Designing a minibinder against the ribonuclease VapC

How does a small protein grip a surface where most side chains are already comfortable in water? This site on the ribonuclease VapC mixes acids, amides and arginine with a few hydrophobic groups, spread over helices and loops. A binder has to cover the nonpolar parts while compensating any polar group that it takes out of solvent. The structures and binding effects described here are all computed predictions, and none is an experimental measurement.

The target sequence: MYMLDTNICIYIIKNKPASVRAKFEQMQIGDVAMSMITFGELEYGALRSQNAIRQLQIIDDLSRYIPVLAMQQEVAKTYAEIRADLTSKGTPIGNNDLWIAAHARTIGATLVSNNTKEFVRVDGLKLENWV

The starting binder, 80 residues long: SLEAEREAMAKRQMDAIAALSYFKHKGDTEGYEATLAEAKKDEKVKAFVEAFLKYAALFGDGLTIRHVEDFQRLYGEQFL

Structure prediction before any mutation:
């Protein structure tokens, strides 16, 4: 199971770089997912765009192939553990990224991101970069 | 409009085969059968799904997202 971060989902939508979409297309439906945090970020970006109706339709079509996963209560416990650890080390990451990392680690998914510099700080997180 | 109706039907058809592919891959028999039963309620959705299942059988356990997208692109119009 792969969890795609917000930027990877945007790369798939825009087909830039094409290599990310090519790897996505070779997956089976059910091999990839997104956090509800990522879905919220995509929806927010659509609502800010000049063509919100079309962008919302694109996100809806994408969710057909990349299911949106709700977060169990355990994700919040994992979030607190990661946040406490990173704070004690003086190496915080962005709040939404922290939730996404906590979600992926809780369900045992491999997080796919181009922002590996931040996510490598999270202990016990499986991480790949498809760029 | 006729265009809007065709787009809505295409969406229903694509959502159906994506759900069937998902539930089969996950081994979720209840979800699979429920999706199939719902698809059979509309003759255009039923026809599209039946054609898709014959196509999907060619790939066995190797059915990819691209195969699903290609089915609609190559064959979808005749079911609208």

Each candidate is made from the best design so far, the incumbent, and is compared with it. Mutations are always in the binder.

1. What happens when Gly62Asn gives a loop glycine a polar side chain? Predicted binding is essentially unchanged, and the starting design remains the incumbent. Glycine only grazes the target's Gln28, and asparagine does the same. The loop appears to accept the added amide without finding a use for it.

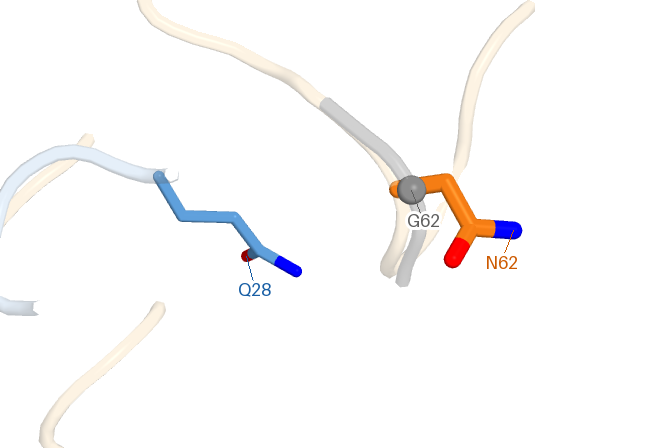
Gly62Asn beside the target's Gln28, with the old residue in gray, the new side chain in orange and the target in blue. Each close-up shows one of several predicted models, with close polar atoms joined by dashes; the discussion ignores those that don't recur across predictions.

2. Does removing a hydroxyl from helix 2, through Tyr32Phe, make a difference? It strengthens predicted binding, and this candidate becomes the incumbent. Neither ring makes a lasting contact with the target, so the interface does not explain the gain. An effect on the binder's own packing is one possibility.

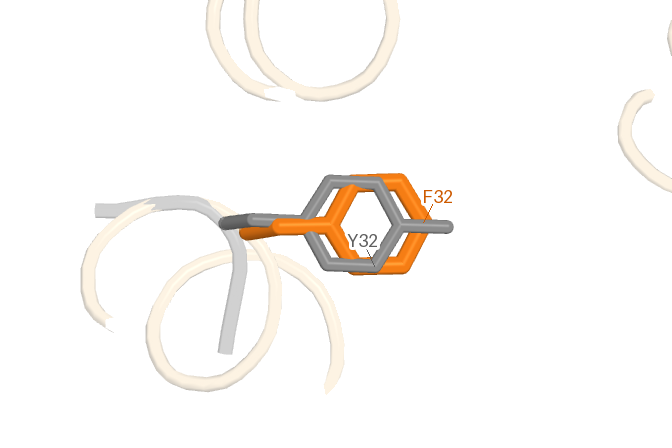
Tyr32Phe, with no target residue near enough to be drawn.

3. How does Ile65Met fare, trading a branched side chain in helix 4 for a flexible one? Predicted binding is much weaker, and isoleucine stays. In the incumbent it nestles among the target's Phe24, Glu25, Met27, Gln28, Ile29 and Tyr65, with a main-chain hydrogen bond to Met27. The methionine candidate cannot be placed reliably on the target, which suggests that this spot needs a particular shape as well as a nonpolar group.

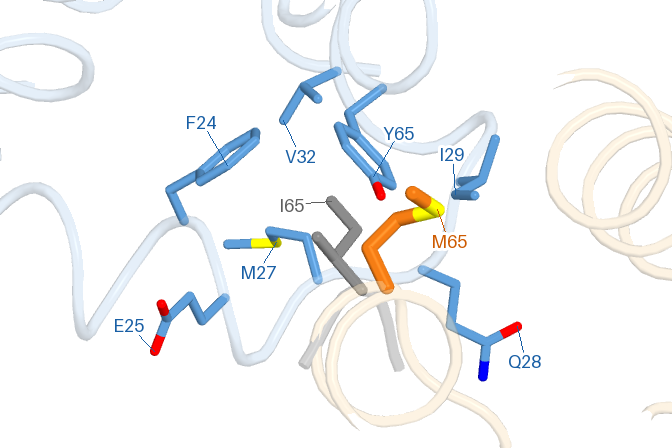
Ile65Met laid onto the incumbent's pose, among target residues including Phe24, Met27, Ile29 and Tyr65.

4. What about Arg66His, one residue further along helix 4? The candidate is set aside, with far weaker predicted binding. Arginine rests against the target's Glu25, and their backbones share a hydrogen bond. With histidine, no dependable bound arrangement emerges. A short, mostly neutral ring may be a poor substitute for a long, positive side chain beside an acid.

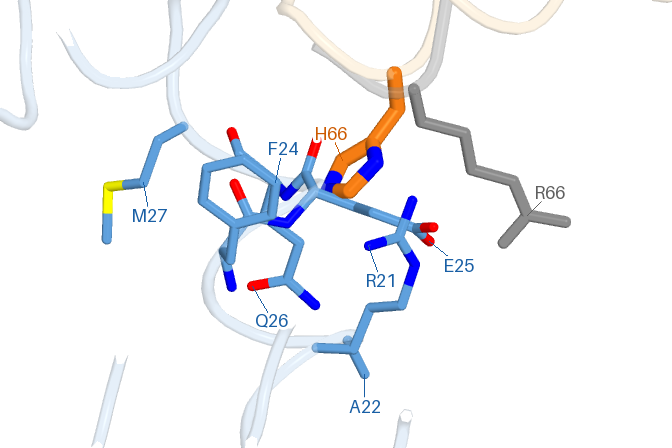
Arg66His superimposed on the incumbent's pose, near target residues including Arg21, Glu25 and Gln26.

5. Suppose His25Trp enlarges a ring in helix 1: what follows? Predicted binding weakens sharply, so histidine is kept. It donates or accepts hydrogen bonds with the target's Gln28 and Asp31 and lies against both, as well as Gly30. The tryptophan candidate's position on the target is uncertain. Its bulkier ring, with a single nitrogen, probably cannot reproduce that close polar fit.

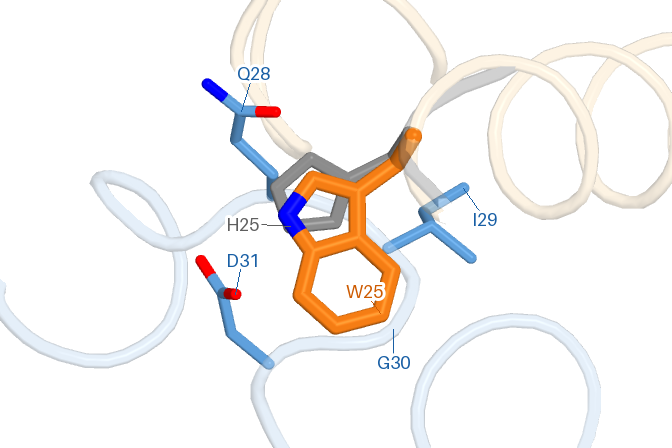
His25Trp laid onto the incumbent's pose, with the target's Gln28, Ile29, Gly30 and Asp31.

6. What does Ser21Val do by making a small helix 1 residue nonpolar? It leaves predicted binding much weaker and is not carried forward. Serine just brushes the target's Ile29, a seemingly suitable neighbor for valine, yet the candidate has no well-defined binding mode. The branched side chain may crowd the interface or strain the helix.

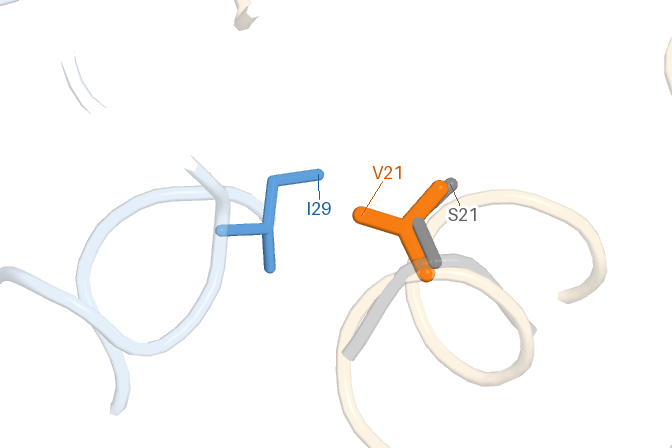
Ser21Val placed in the incumbent's pose, next to the target's Ile29.

7. How does helix 1 respond to losing a hydroxyl through Tyr22Phe? Binding is predicted to be weaker, and the incumbent stands. Phenylalanine covers the target's Ile29 and Gly30 as tyrosine does, and the binder's Arg66 even gains a salt bridge to the target's Glu25. These contacts do not account for the loss, though the hydroxyl may suit the partly polar surroundings.

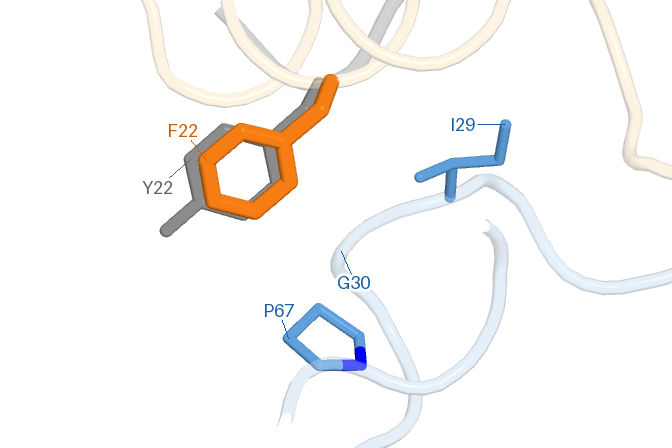
Tyr22Phe with the target's Ile29, Gly30 and Pro67.

8. And if Tyr22Val replaces that ring with a small aliphatic group? Predicted binding is then far weaker than the incumbent's, so tyrosine remains. Where the ring lies across the target's Ile29 and Gly30, valine yields no trustworthy complex to compare. Taken with phenylalanine, this suggests that a broad aromatic surface matters most here and that the hydroxyl adds something further.

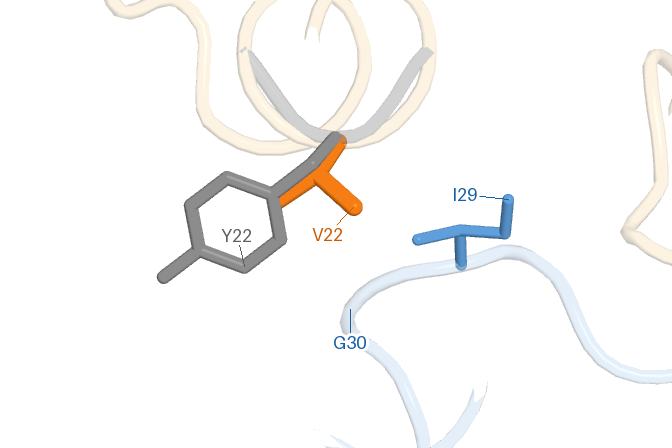
Tyr22Val overlaid on the incumbent's pose, beside the target's Ile29 and Gly30.

9. What comes of putting an aromatic ring into helix 4 with Ile65Phe? The result is much weaker predicted binding, and the mutation is dropped. Isoleucine fits between target residues that include Phe24, Ile29 and Tyr65, whereas the phenylalanine candidate finds no convincing placement. A wide, rigid ring is plausibly too much for the space.

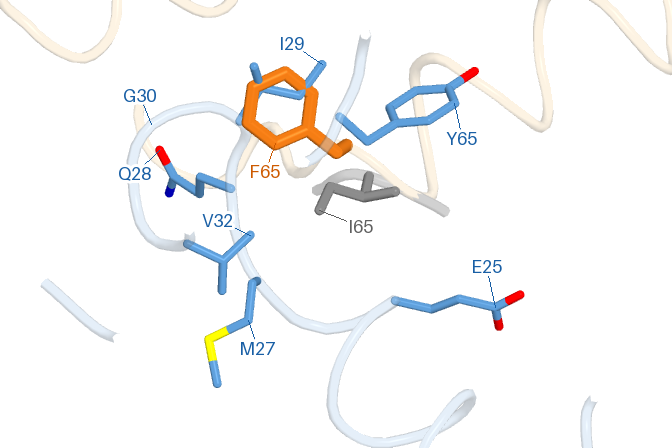
Ile65Phe laid onto the incumbent's pose, among target residues including Met27, Ile29, Val32 and Tyr65.

10. Which way does Lys26Gln move things by removing a positive charge from helix 1? Predicted binding grows stronger, giving a new incumbent that carries both Phe32 and Gln26. Lysine leans on the target's Gly30 and hydrogen-bonds to its backbone, while glutamine scarcely reaches it. The lost contacts do not explain a gain. Perhaps holding a charged, flexible side chain partly out of water costs more than its hydrogen bond returns.

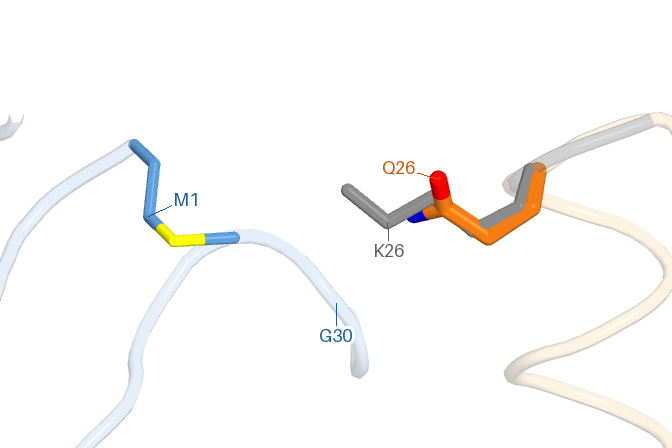
Lys26Gln with the target's Met1 and Gly30.

11. What is the effect of Leu63Asn, which turns a hydrophobic loop residue polar? Predicted binding becomes far weaker, and leucine is retained. It makes only glancing contact with the target's Gln28, yet with asparagine the bound arrangement is no longer clear. Direct contact seems too slight to be the cause, so leucine may instead support the loop leading into helix 4.

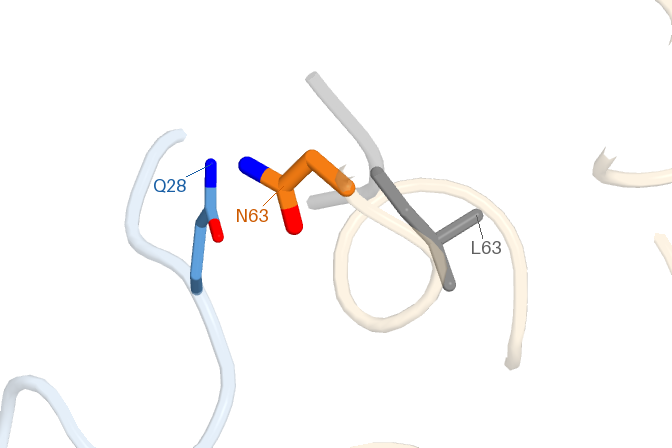
Leu63Asn superimposed on the incumbent's pose, near the target's Gln28.

12. How does Ile65Arg, which brings a long, charged side chain to helix 4, compare? Its predicted binding is much weaker, leaving the incumbent in place. Isoleucine sits against the target's Phe24, Ile29 and Tyr65, its backbone bonded to those of Glu25 and Met27. Arginine gives no reliable docking. Burying its charge among these nonpolar groups would probably be costly, quite apart from its length.

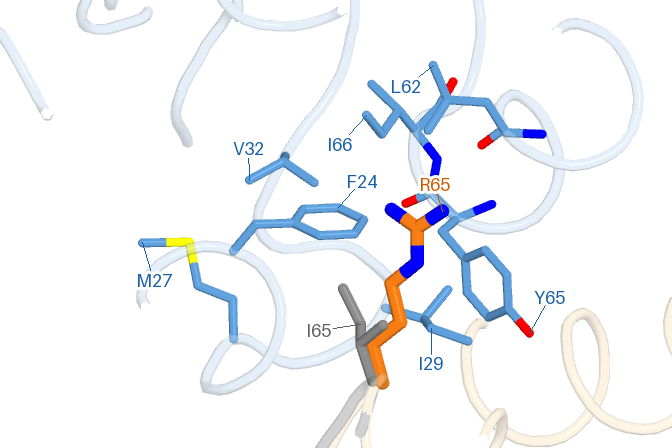
Ile65Arg placed in the incumbent's pose, among target residues including Phe24, Ile29, Leu62 and Tyr65.

13. What happens when Met14Glu adds an acid to helix 1? Predicted binding weakens greatly, and methionine stays. Methionine lies along the target's Arg64. Glutamate keeps that contact and adds a salt bridge, but also comes close to the target's negatively charged Asp61. Elsewhere, the binder's Gln72 gains a hydrogen bond to the target's Tyr65, while the binder's Ile65 loses its backbone bond to Glu25. Repulsion and that lost bond may outweigh the gains, a reminder to check every neighbor of a new charge.

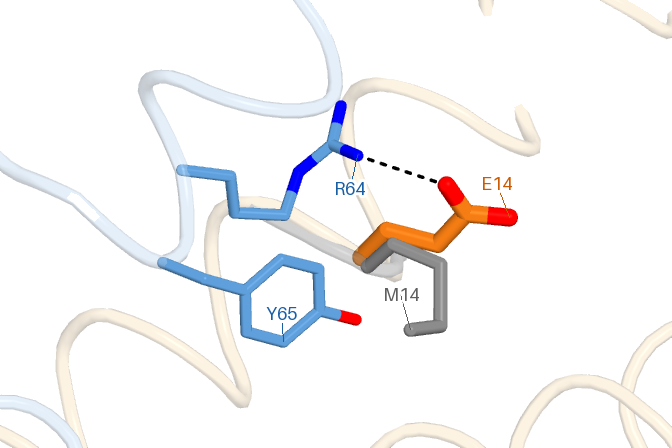
Met14Glu with the target's Arg64 and Tyr65.

14. What of Glu69Leu, which exchanges an acid in helix 4 for a hydrocarbon? Predicted binding is stronger, and Leu69 joins Phe32 and Gln26 in the new incumbent. Glutamate forms a salt bridge with the target's Arg21 and touches Tyr65, but sits near the like charge of Glu25. Leucine gives up the bridge and settles against both Glu25 and Tyr65. The binder's Ser21 now presses on the target's Ile29 and its Tyr22 reaches the target's Pro67, although its Val68 loses contact with Tyr65. Relief of repulsion, together with the new packing, is the likely benefit.

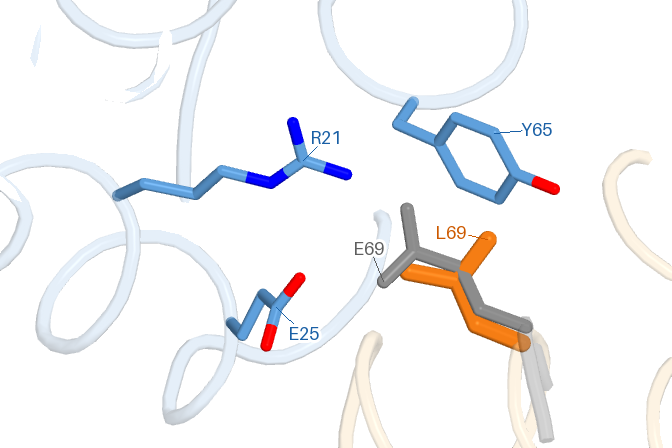
Glu69Leu with the target's Arg21, Glu25 and Tyr65.

15. Does a large aromatic group in helix 1, introduced by Met14Trp, change the picture? It weakens predicted binding and is not adopted. Tryptophan rests on the target's Arg64, as methionine does, but other contacts shift. The binder's His25 loses its hydrogen bond to the target's Gln28 and gains contact with Asp31. Meanwhile, the binder's Leu63 gains a backbone hydrogen bond to Gln28, and its Arg66 a salt bridge to the target's Glu25. The bulky ring may nudge the binder into a less favorable fit.

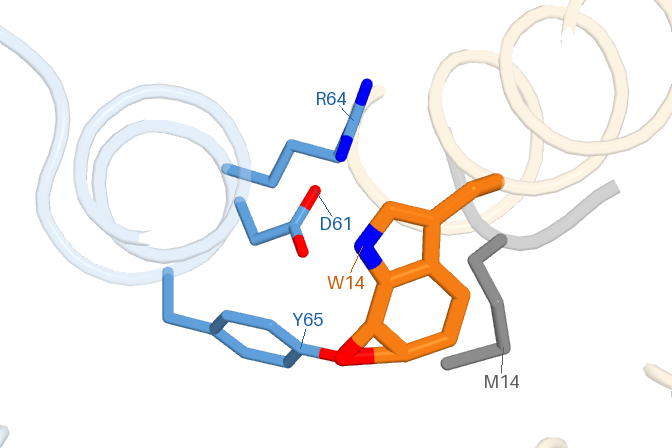
Met14Trp with the target's Asp61, Arg64 and Tyr65.

16. Where does Arg66Gln, with its flexible but neutral side chain, leave helix 4? Predicted binding comes out weaker, so arginine is kept. Glutamine preserves both the backbone hydrogen bond and the packing with the target's Glu25, so the contacts alone give no reason. Since histidine also loses here, attraction between arginine and that acid may help even without a steady salt bridge.

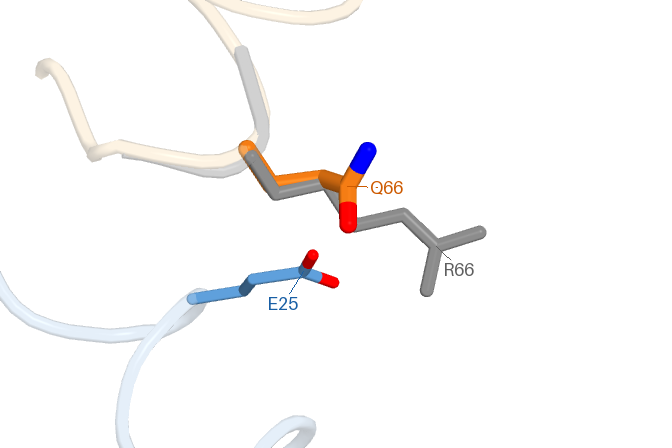
Arg66Gln beside the target's Glu25.

17. What follows when Asp61Asn neutralizes an acid in the binder's loop? Predicted binding stays about level, and the incumbent is unchanged. Both residues make a backbone hydrogen bond to the target's Gln28, which plausibly makes the side chain's charge unimportant. The binder's Tyr22 loses contact with the target's Pro67 at no evident cost.

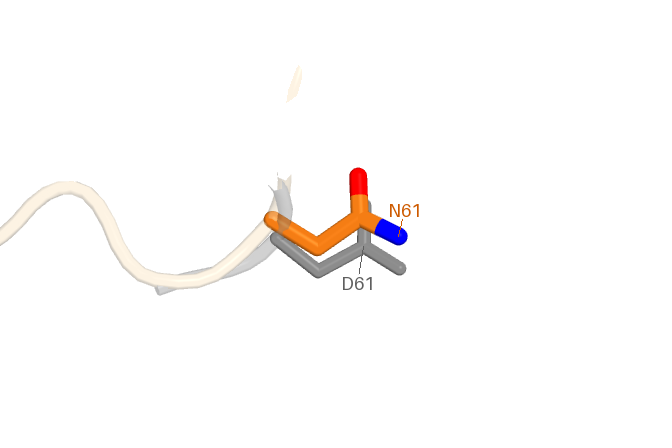
Asp61Asn in the binder, with no target residue close enough to be shown.

18. How much does it matter if Ile65Leu moves a methyl branch in helix 4? Enough to make predicted binding weaker, so isoleucine stays. Leucine keeps the backbone bonds to the target's Glu25 and Met27 and still meets Phe24, Glu25, Ile29 and Tyr65, but it no longer packs against Met27 or Gln28. It does less harm than methionine, phenylalanine or arginine, which points to a close match with isoleucine's size and branching.

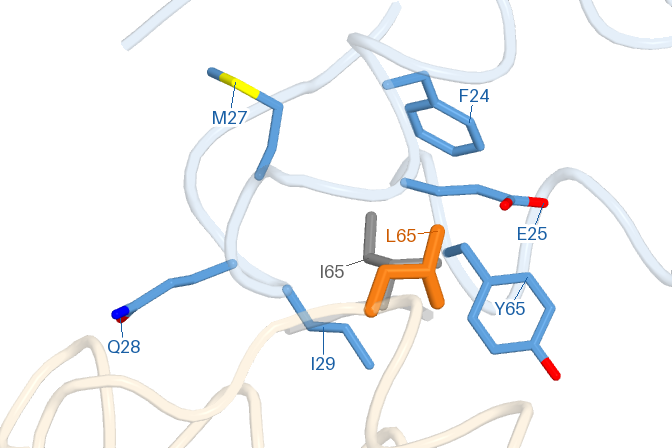
Ile65Leu among the target's Phe24, Glu25, Met27, Gln28, Ile29 and Tyr65.

The best design overall is candidate 14, which combines Tyr32Phe, Lys26Gln and Glu69Leu. Its predicted binding is much stronger than that of the starting design, and its interface is modelled with confidence.

Its sequence: SLEAEREAMAKRQMDAIAALSYFKHQGDTEGFEATLAEAKKDEKVKAFVEAFLKYAALFGDGLTIRHVLDFQRLYGEQFL

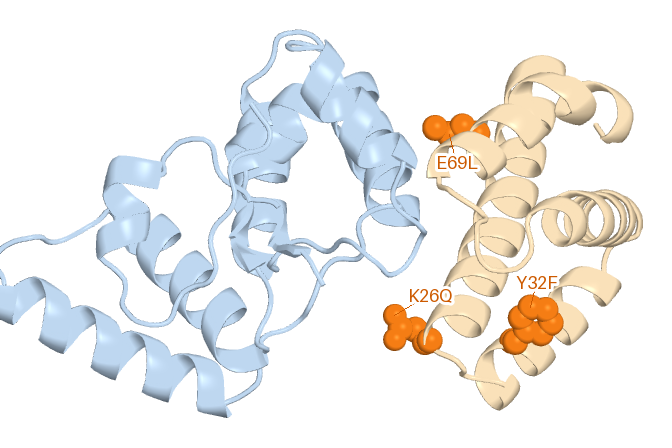
The whole final complex, with the target in pale blue, the binder in pale orange and the side chains from Tyr32Phe, Lys26Gln and Glu69Leu as orange spheres.

What, then, does this target want from a binder? In helix 4, the predictions favor isoleucine at position 65, fitted among the target's Phe24, Met27, Ile29 and Tyr65 and secured by backbone hydrogen bonds. Beside it they favor arginine at 66 and leucine at 69, both against the target's Glu25.

In helix 1, they favor a small serine at 21 and a tyrosine at 22 over the target's Ile29, with histidine at 25 bonding to the target's Gln28 and Asp31. Methionine is preferred at 14, along the target's Arg64. The binder's Lys11 and Asp15 form modelled salt bridges with the target's Asp60 and Arg64 respectively, though no candidate tests them. Where direct contact is slight or absent, the preferred binder residues are Gln26, Phe32 and Leu63.

The predictions disfavor reshaping binder position 65, adding bulk at 14, 21 or 25, removing the ring at 22 and giving up the charge at 66. They also disfavor acids at 14 and 69, where a salt bridge to a target arginine comes with a target carboxylate close by.